The binding site on the Inovirus Gp2 family protein posed a mixed chemical problem: tryptophan and histidine rings lay among lysines, arginines and scattered acidic residues, so a partner had to cover nonpolar surface while accommodating charge. Variants of a 90-residue minibinder were compared at this site, each with the template, the best design up to that point. All structures and binding effects described here were predicted by computation, not measured.

Target sequence: MQEHSYNENYQNIFVDVINLAVAEFPRTLALRVDLRFPVNYEYSDSSREITRFIESLKAKLKVDCLKKNKRWGRRWRNRLRYVWVREMGNCNLRKHYHALLLFNKDLYHCAGIFDSDDSLAALIQQAWCGVLGLSPALYRSLVNFPIKGAFHLNINREDYERQLTELLERMNYLAKDYTKCYGDGYRSIGRSRE

Starting binder sequence: GLTVAQRFWRALEALMDRHDFDSDDRPPRPGRPNPNDFFDWVFEFLGDFDGTAEEMEEILKEYFRRRGVDPDDPDNEFVRRVLEAVRELQ

In silico complex, binder last:
Amino acid sequence: MQEHSYNENYQNIFVDVINLAVAEFPRTLALRVDLRFPVNYEYSDSSREITRFIESLKAKLKVDCLKKNKRWGRRWRNRLRYVWVREMGNCNLRKHYHALLLFNKDLYHCAGIFDSDDSLAALIQQAWCGVLGLSPALYRSLVNFPIKGAFHLNINREDYERQLTELLERMNYLAKDYTKCYGDGYRSIGRSRE
Amino acid sequence: GLTVAQRFWRALEALMDRHDFDSDDRPPRPGRPNPNDFFDWVFEFLGDFDGTAEEMEEILKEYFRRRGVDPDDPDNEFVRRVLEAVRELQ
Repeated sequence: MQEHSYNENYQNIFVDVINLAVAEFPRTLALRVDLRFPVNYEYSDSSREITRFIESLKAKLKVDCLKKNKRWGRRWRNRLRYVWVREMGNCNLRKHYHALLLFNKDLYHCAGIFDSDDSLAALIQQAWCGVLGLSPALYRSLVNFPIKGAFHLNINREDYERQLTELLERMNYLAKDYTKCYGDGYRSIGRSRE
Repeated sequence: GLTVAQRFWRALEALMDRHDFDSDDRPPRPGRPNPNDFFDWVFEFLGDFDGTAEEMEEILKEYFRRRGVDPDDPDNEFVRRVLEAVRELQ
């Protein structure tokens, strides 16, 4: 058995979201992020926290984009695109999320300084910790930025297909890890629709 | 008008259009800066800069020196083109 309908469906979702991102923003930063809960945190069984994280991050990016447009005398736009996959931990059986976040690379060039107050990483940390009611100063490590987790896409470059293939291989590997989670009737994948 | 920082950023955008510096995420080597880190640093810290192009050039050289990059290395195309871009603002 080399193909599962499960993997094809997830792969189609990854491709759709990435294609929408680069169609709007030819230079796109795609950033892998892992989102975890503290050991004793009572999270919901639903996707409530990840959904609120996305809403919070969108609001923070909107304010940040306005600030950058004023500072640089530009009229940049940004639209957060995303895919998240739910996973249950092997040892502790606790929920965590693997996400791909996509940004207009004209505004967001990398994650930036992880313990800064002003970087893209800081906005992501603030959004996640804020949804959980936790101080980012103490809990920023609940957001993990995996090694080699930044992908720089440019649809106008000759090597775009290679860039895309590398990202999709990373995301498909993540989808294989998902097949080890127990199904429980709750959402295991979520995506931006625009 | 545009400030020196705003003009510099437009010059950097032109470099990004002509070259693929910002698609290179290879691990750092001594003497080779990461262009995406540089662009992010400029974007975060130089937007309110109100000095001259000559003053900005010295700030950029110090950025590279602090990261182990010789700003005068003739073989470092990225650094050379960045410094040329700021010099052309004068």

## Trial 1: position 39

The binder was changed from F to Q at position 39, and the predicted result was impaired binding. Both side chains lay against target H109 from helix 2, but the polar amide probably made a poorer partner for that ring. The binder also lost backbone hydrogen bonds from M16 and H19 to target R157, and the packing of D40 against target H109.

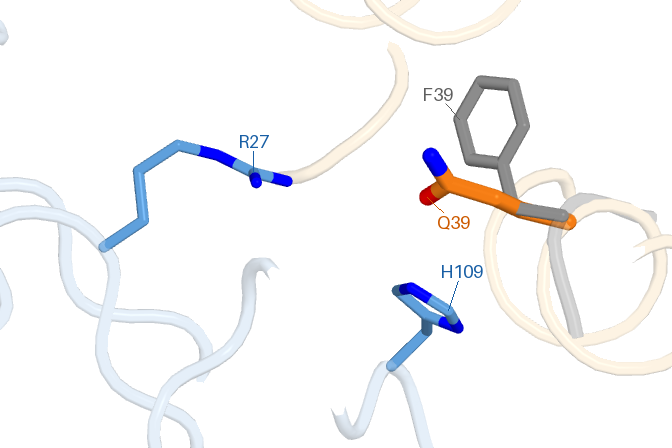
F to Q at position 39 near target R27 and H109, with the old side chain gray, the new one orange and target residues blue. In every panel, a dashed line is a polar contact in that particular model; some don't hold up in repeat predictions, and the text doesn't count them.

## Trial 2: position 43

F to Y at position 43 gave what was predicted to be a far poorer binder than the template. The phenylalanine, on helix 2, had nestled among target K68, W72, W76, L107 and H109, whereas the variant could not be placed reliably. The added hydroxyl may have been costly to bury in these largely nonpolar surroundings.

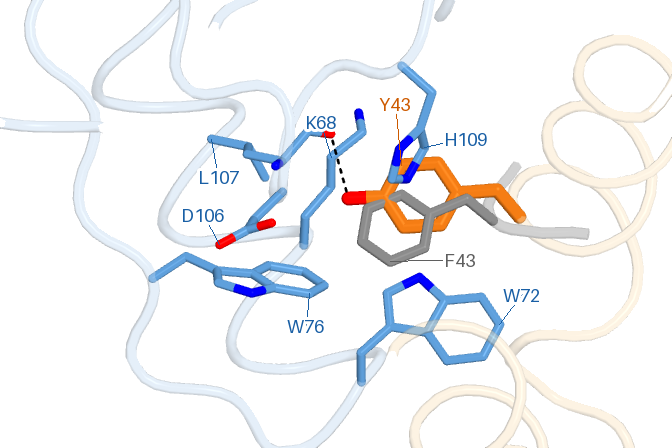
F to Y at position 43, among target K68, W72, W76, L107 and H109.

## Trial 3: positions 46 and 48

L to A at position 46, with D to R at position 48, was predicted to render the binder far less potent, and no dependable pose emerged. In this binder loop, L46 had grazed target W72 and D48 had formed a salt bridge with target R71. Reversing the charge plausibly turned attraction into repulsion, although neither mutation was tested alone.

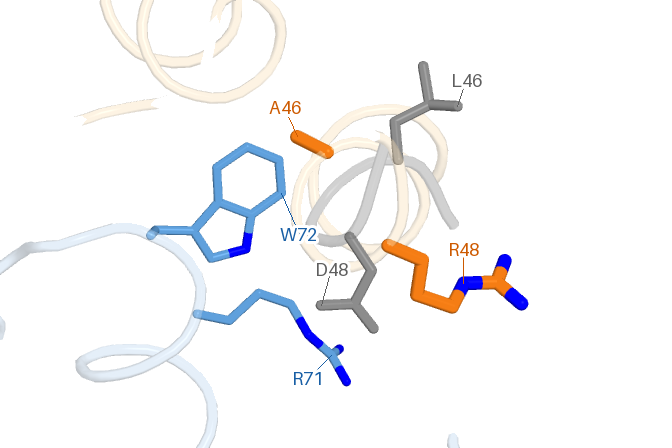
L to A at position 46 and D to R at position 48, overlaid on the template's pose near target R71 and W72.

## Trial 4: position 10

For this binder, R to Q at position 10 was computed to be binding-neutral, and the template was kept. On helix 1, the arginine had hydrogen-bonded to the backbone of target G73 while lying near the like charge of target R74. Glutamine made no lasting contact, so the lost bond and the relieved repulsion may have cancelled.

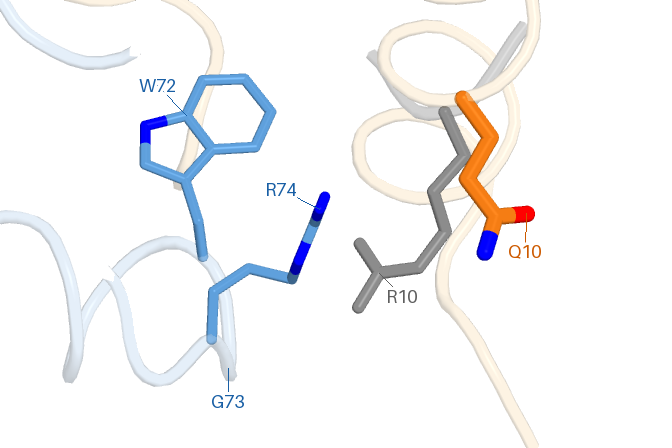
R to Q at position 10, beside target W72, G73 and R74.

## Trial 5: position 23

The predicted effect of S to T at position 23 was strongly unfavorable for binding. The loop serine had only brushed target H152 and Q163, yet the variant had no reliable placement. Such slight contacts did not explain the result.

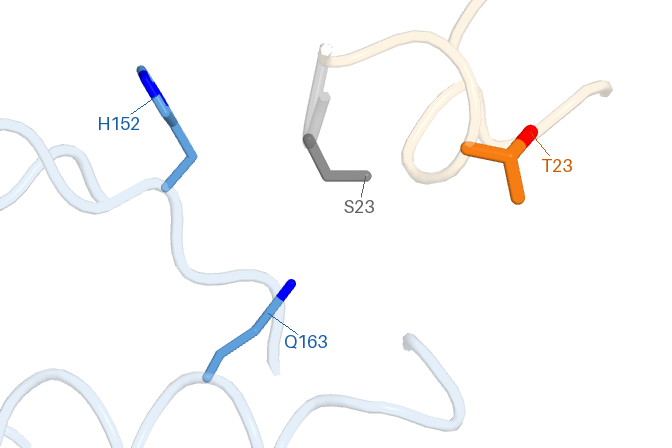
S to T at position 23, overlaid on the template's pose near target H152 and Q163.

## Trial 6: position 46

The binder was changed from L to I at position 46, with no net effect on predicted binding. Both isomers merely skimmed target W72, which suggested that their difference in branching mattered little here. Leucine was retained.

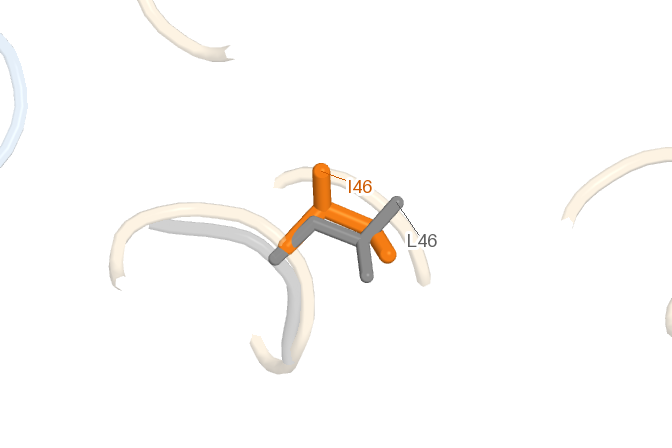
L to I at position 46, with no target residue close enough to be drawn.

## Trial 7: position 45

F to K at position 45 gave a better predicted binder, which became the template. The helix 2 phenylalanine had made no consistent target contact, and lysine only just reached target S116. Elsewhere, binder D22 gained a salt bridge with target R157, and binder E44 exchanged its proximity to the acidic target D118 for a salt bridge with target K68. The benefit may therefore have come indirectly, through better charge pairing.

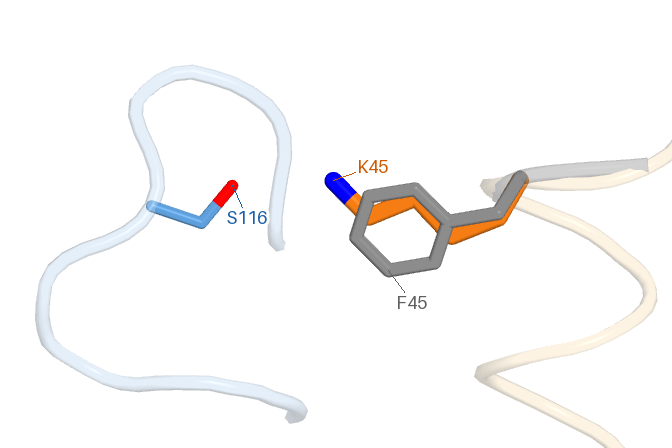
F to K at position 45, near target S116.

## Trial 8: position 13

E to F at position 13 left the binder far less potent in the predictions. The helix 1 glutamate had formed a salt bridge with target R74, and the variant found no trustworthy pose. A bulky, uncharged ring presumably could not replace that ion pair.

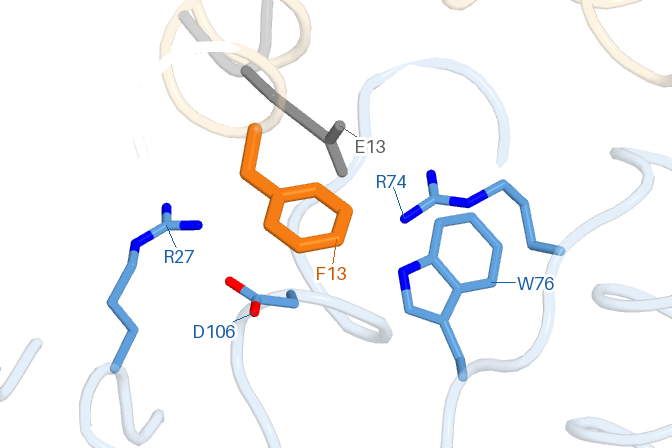
E to F at position 13, near target R27, R74, W76 and D106.

## Trial 9: positions 20 and 43

Together, D to G at position 20 and F to L at position 43 were predicted to help binding, and both were carried forward. Loop position 20 stayed in marginal contact with target R157. Leucine kept the packing against target W72, W76 and L107 and a backbone hydrogen bond to W72, but gave up target K68 and H109.

Binder A5 now met target W72, and binder M16 met target H109, although the salt bridges gained in trial 7 disappeared. A smaller nonpolar side chain may have let helix 1 settle closer, but neither mutation could be credited separately.

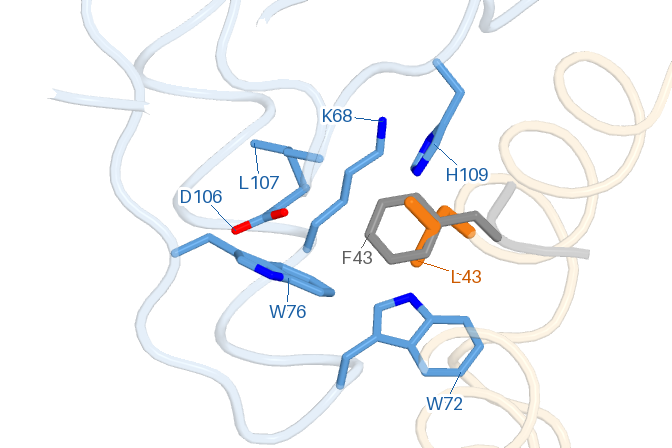
F to L at position 43, among target K68, W72, W76, L107 and H109.

## Trial 10: position 28

The computed effect of P to I at position 28 was highly unfavorable for binding, and the variant's placement was uncertain. The proline had held no persistent target contact, so contacts offered no explanation. Its rigid ring may have maintained the shape of the loop.

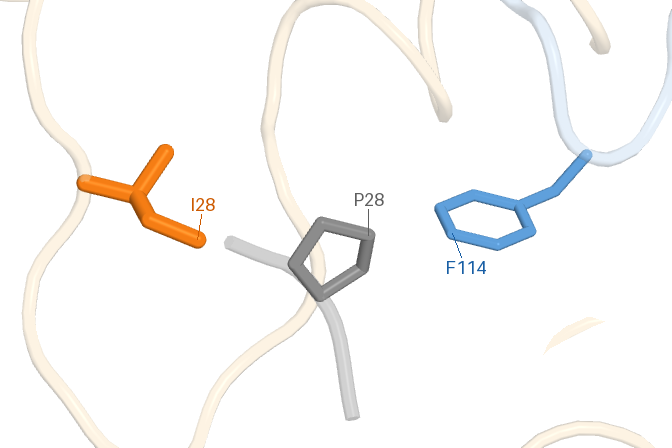
P to I at position 28, overlaid on the template's pose near target F114.

## Trial 11: position 44

The binder was changed from E to N at position 44, and predicted binding was enhanced. The helix 2 glutamate had by now only skirted target K68, D118 and nearby residues. Asparagine hydrogen-bonded to K68 and rested against D118, probably because a neutral amide could sit between opposite charges without repelling either. Although binder R67 lost a salt bridge with target D115, this variant became the template.

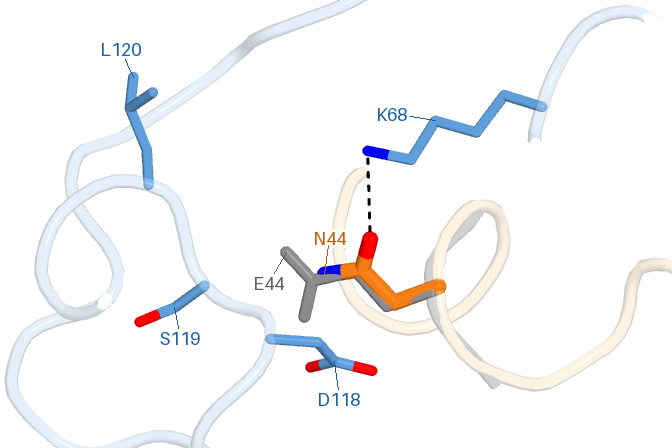
E to N at position 44, near target K68, D118, S119 and L120.

## Trial 12: position 22

D to S at position 22 gave a binder predicted to be on par with the template, and was not adopted. Serine preserved the loop's backbone hydrogen bond to target K105 but lost the salt bridge and packing with it. Those side-chain contacts apparently added little.

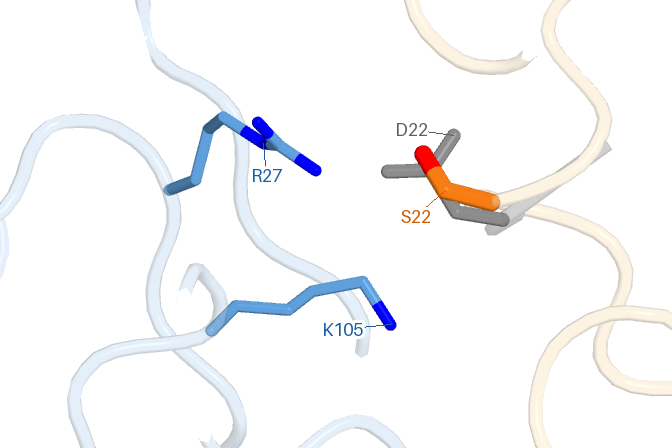
D to S at position 22, beside target R27 and K105.

## Trial 13: position 5

A to L at position 5 was predicted to make the binder much less potent. Both residues pressed against target W72, but the larger leucine may have displaced helix 1. Binder Q6 lost its hydrogen bond to the backbone of target R71, and binder D22 lost its backbone bond and packing with target K105. New contacts from binder D17, G20 and F21 evidently did not compensate.

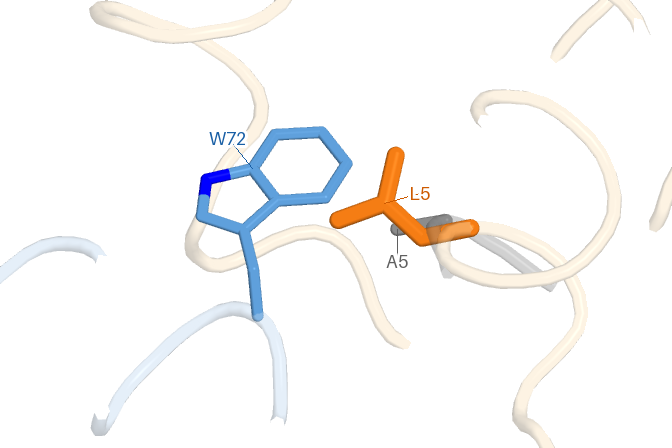
A to L at position 5, beside target W72.

## Trial 14: positions 20 and 40

G to D at position 20, combined with D to I at position 40, greatly hindered modelled binding. The restored D20 gained a salt bridge with target R157. Binder D40, on helix 2, had hydrogen-bonded to the backbone of target H109 and C110 and to the H109 side chain, whereas isoleucine only leaned on C110. Losing that network was the likelier cause, though the mutations were not separated.

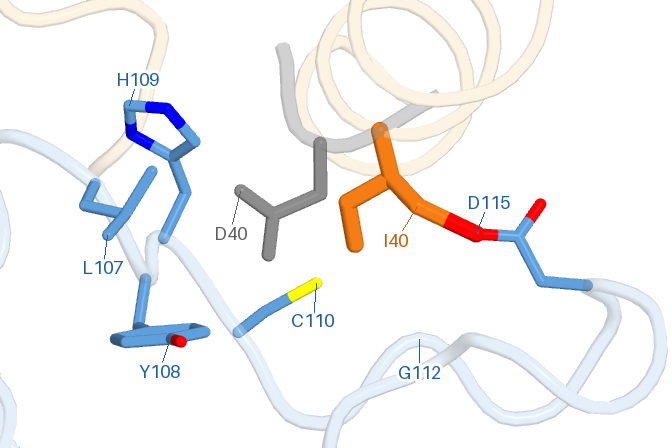
D to I at position 40, near target L107, Y108, H109 and C110.

## Trial 15: position 37

The predicted effect of D to Y at position 37 was neutral for binding, and aspartate stayed. Tyrosine kept this helix 2 position against target C110 and also reached target G112, but the extra contact brought no evident gain.

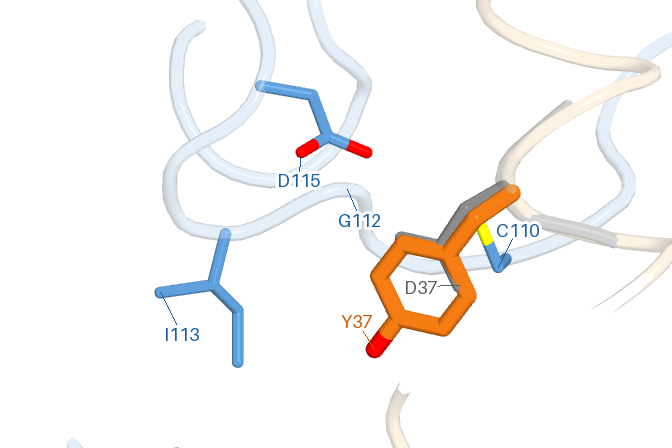
D to Y at position 37, near target C110, G112, I113 and D115.

## Trial 16: position 43

The binder was changed from L to D at position 43, and severe impairment of binding was predicted. Leucine had covered target W72, W76 and L107, while the aspartate variant could not be positioned with confidence. Stripping water from a carboxylate to bury it there was probably too costly.

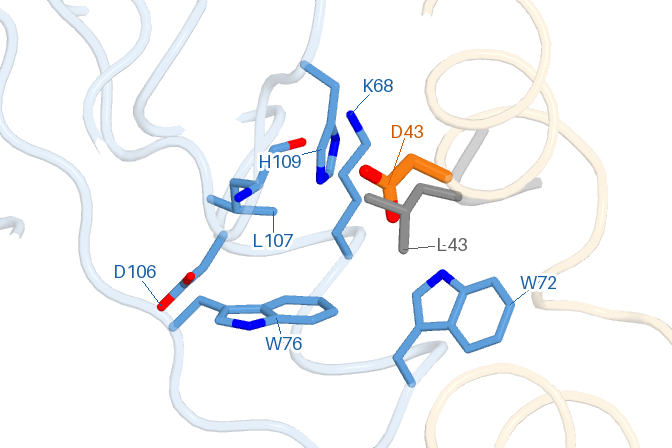
L to D at position 43, overlaid on the template's pose among target W72, W76 and L107.

## Trial 17: positions 43 and 48

L to Q at position 43, with D to Q at position 48, gave a far poorer predicted binder with no reliable pose. The mutations removed both the nonpolar partner of target W72, W76 and L107 and the charge that paired with target R71. Either loss could have been responsible.

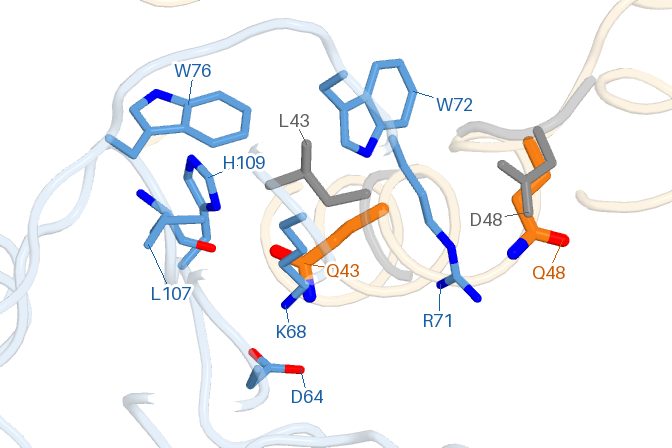
L to Q at position 43 and D to Q at position 48, overlaid on the template's pose near target R71, W72, W76 and L107.

## Trial 18: position 36

N to D at position 36 was computed to render the binder less potent. This helix 2 position stayed against target H109 and gained a salt bridge with target K105, while binder D22 lost its packing on that lysine. The two aspartates may have competed for one partner.

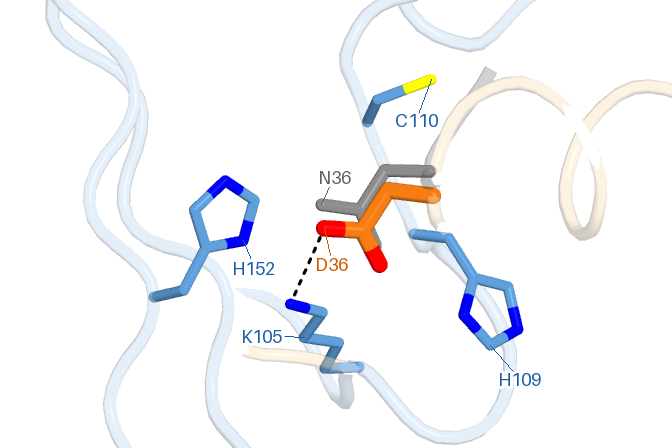
N to D at position 36, near target K105, H109, C110 and H152.

## The final design and the target's preferences

The best design was that of trial 11, whose predicted binding was far better than the start's and whose interface was modelled with confidence. It carried D to G at position 20, F to L at position 43, E to N at position 44 and F to K at position 45.

Final binder sequence: GLTVAQRFWRALEALMDRHGFDSDDRPPRPGRPNPNDFFDWVLNKLGDFDGTAEEMEEILKEYFRRRGVDPDDPDNEFVRRVLEAVRELQ

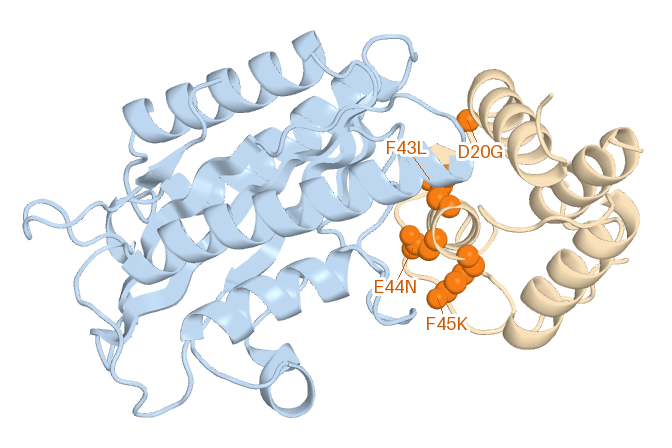
The final complex, with the target pale blue, the binder pale orange and side chains that differ from the start as orange spheres.

The predictions favored nonpolar cover for target W72, W76, L107 and H109. The binder supplied it with leucine at position 43, a small residue at position 5 and phenylalanine at position 39, alongside W9 and M16, which were never varied. Around this core, they favored acidic binder residues with defined target partners: E13 with R74, D40 with H109 and C110, and D48 with R71, though the last two were tested only in double mutations. Near target K68 and D118, they preferred a neutral amide at position 44 and a lysine at position 45, which formed a salt bridge with D118 in the final model.

The predictions disfavored polar or charged groups at binder position 43, extra bulk at position 5, a further negative charge at position 36, and the branched replacements tried for the binder's loop residues S23 and P28. Binder positions 10, 22, 37 and 46 tolerated the single mutations tested without benefiting from them.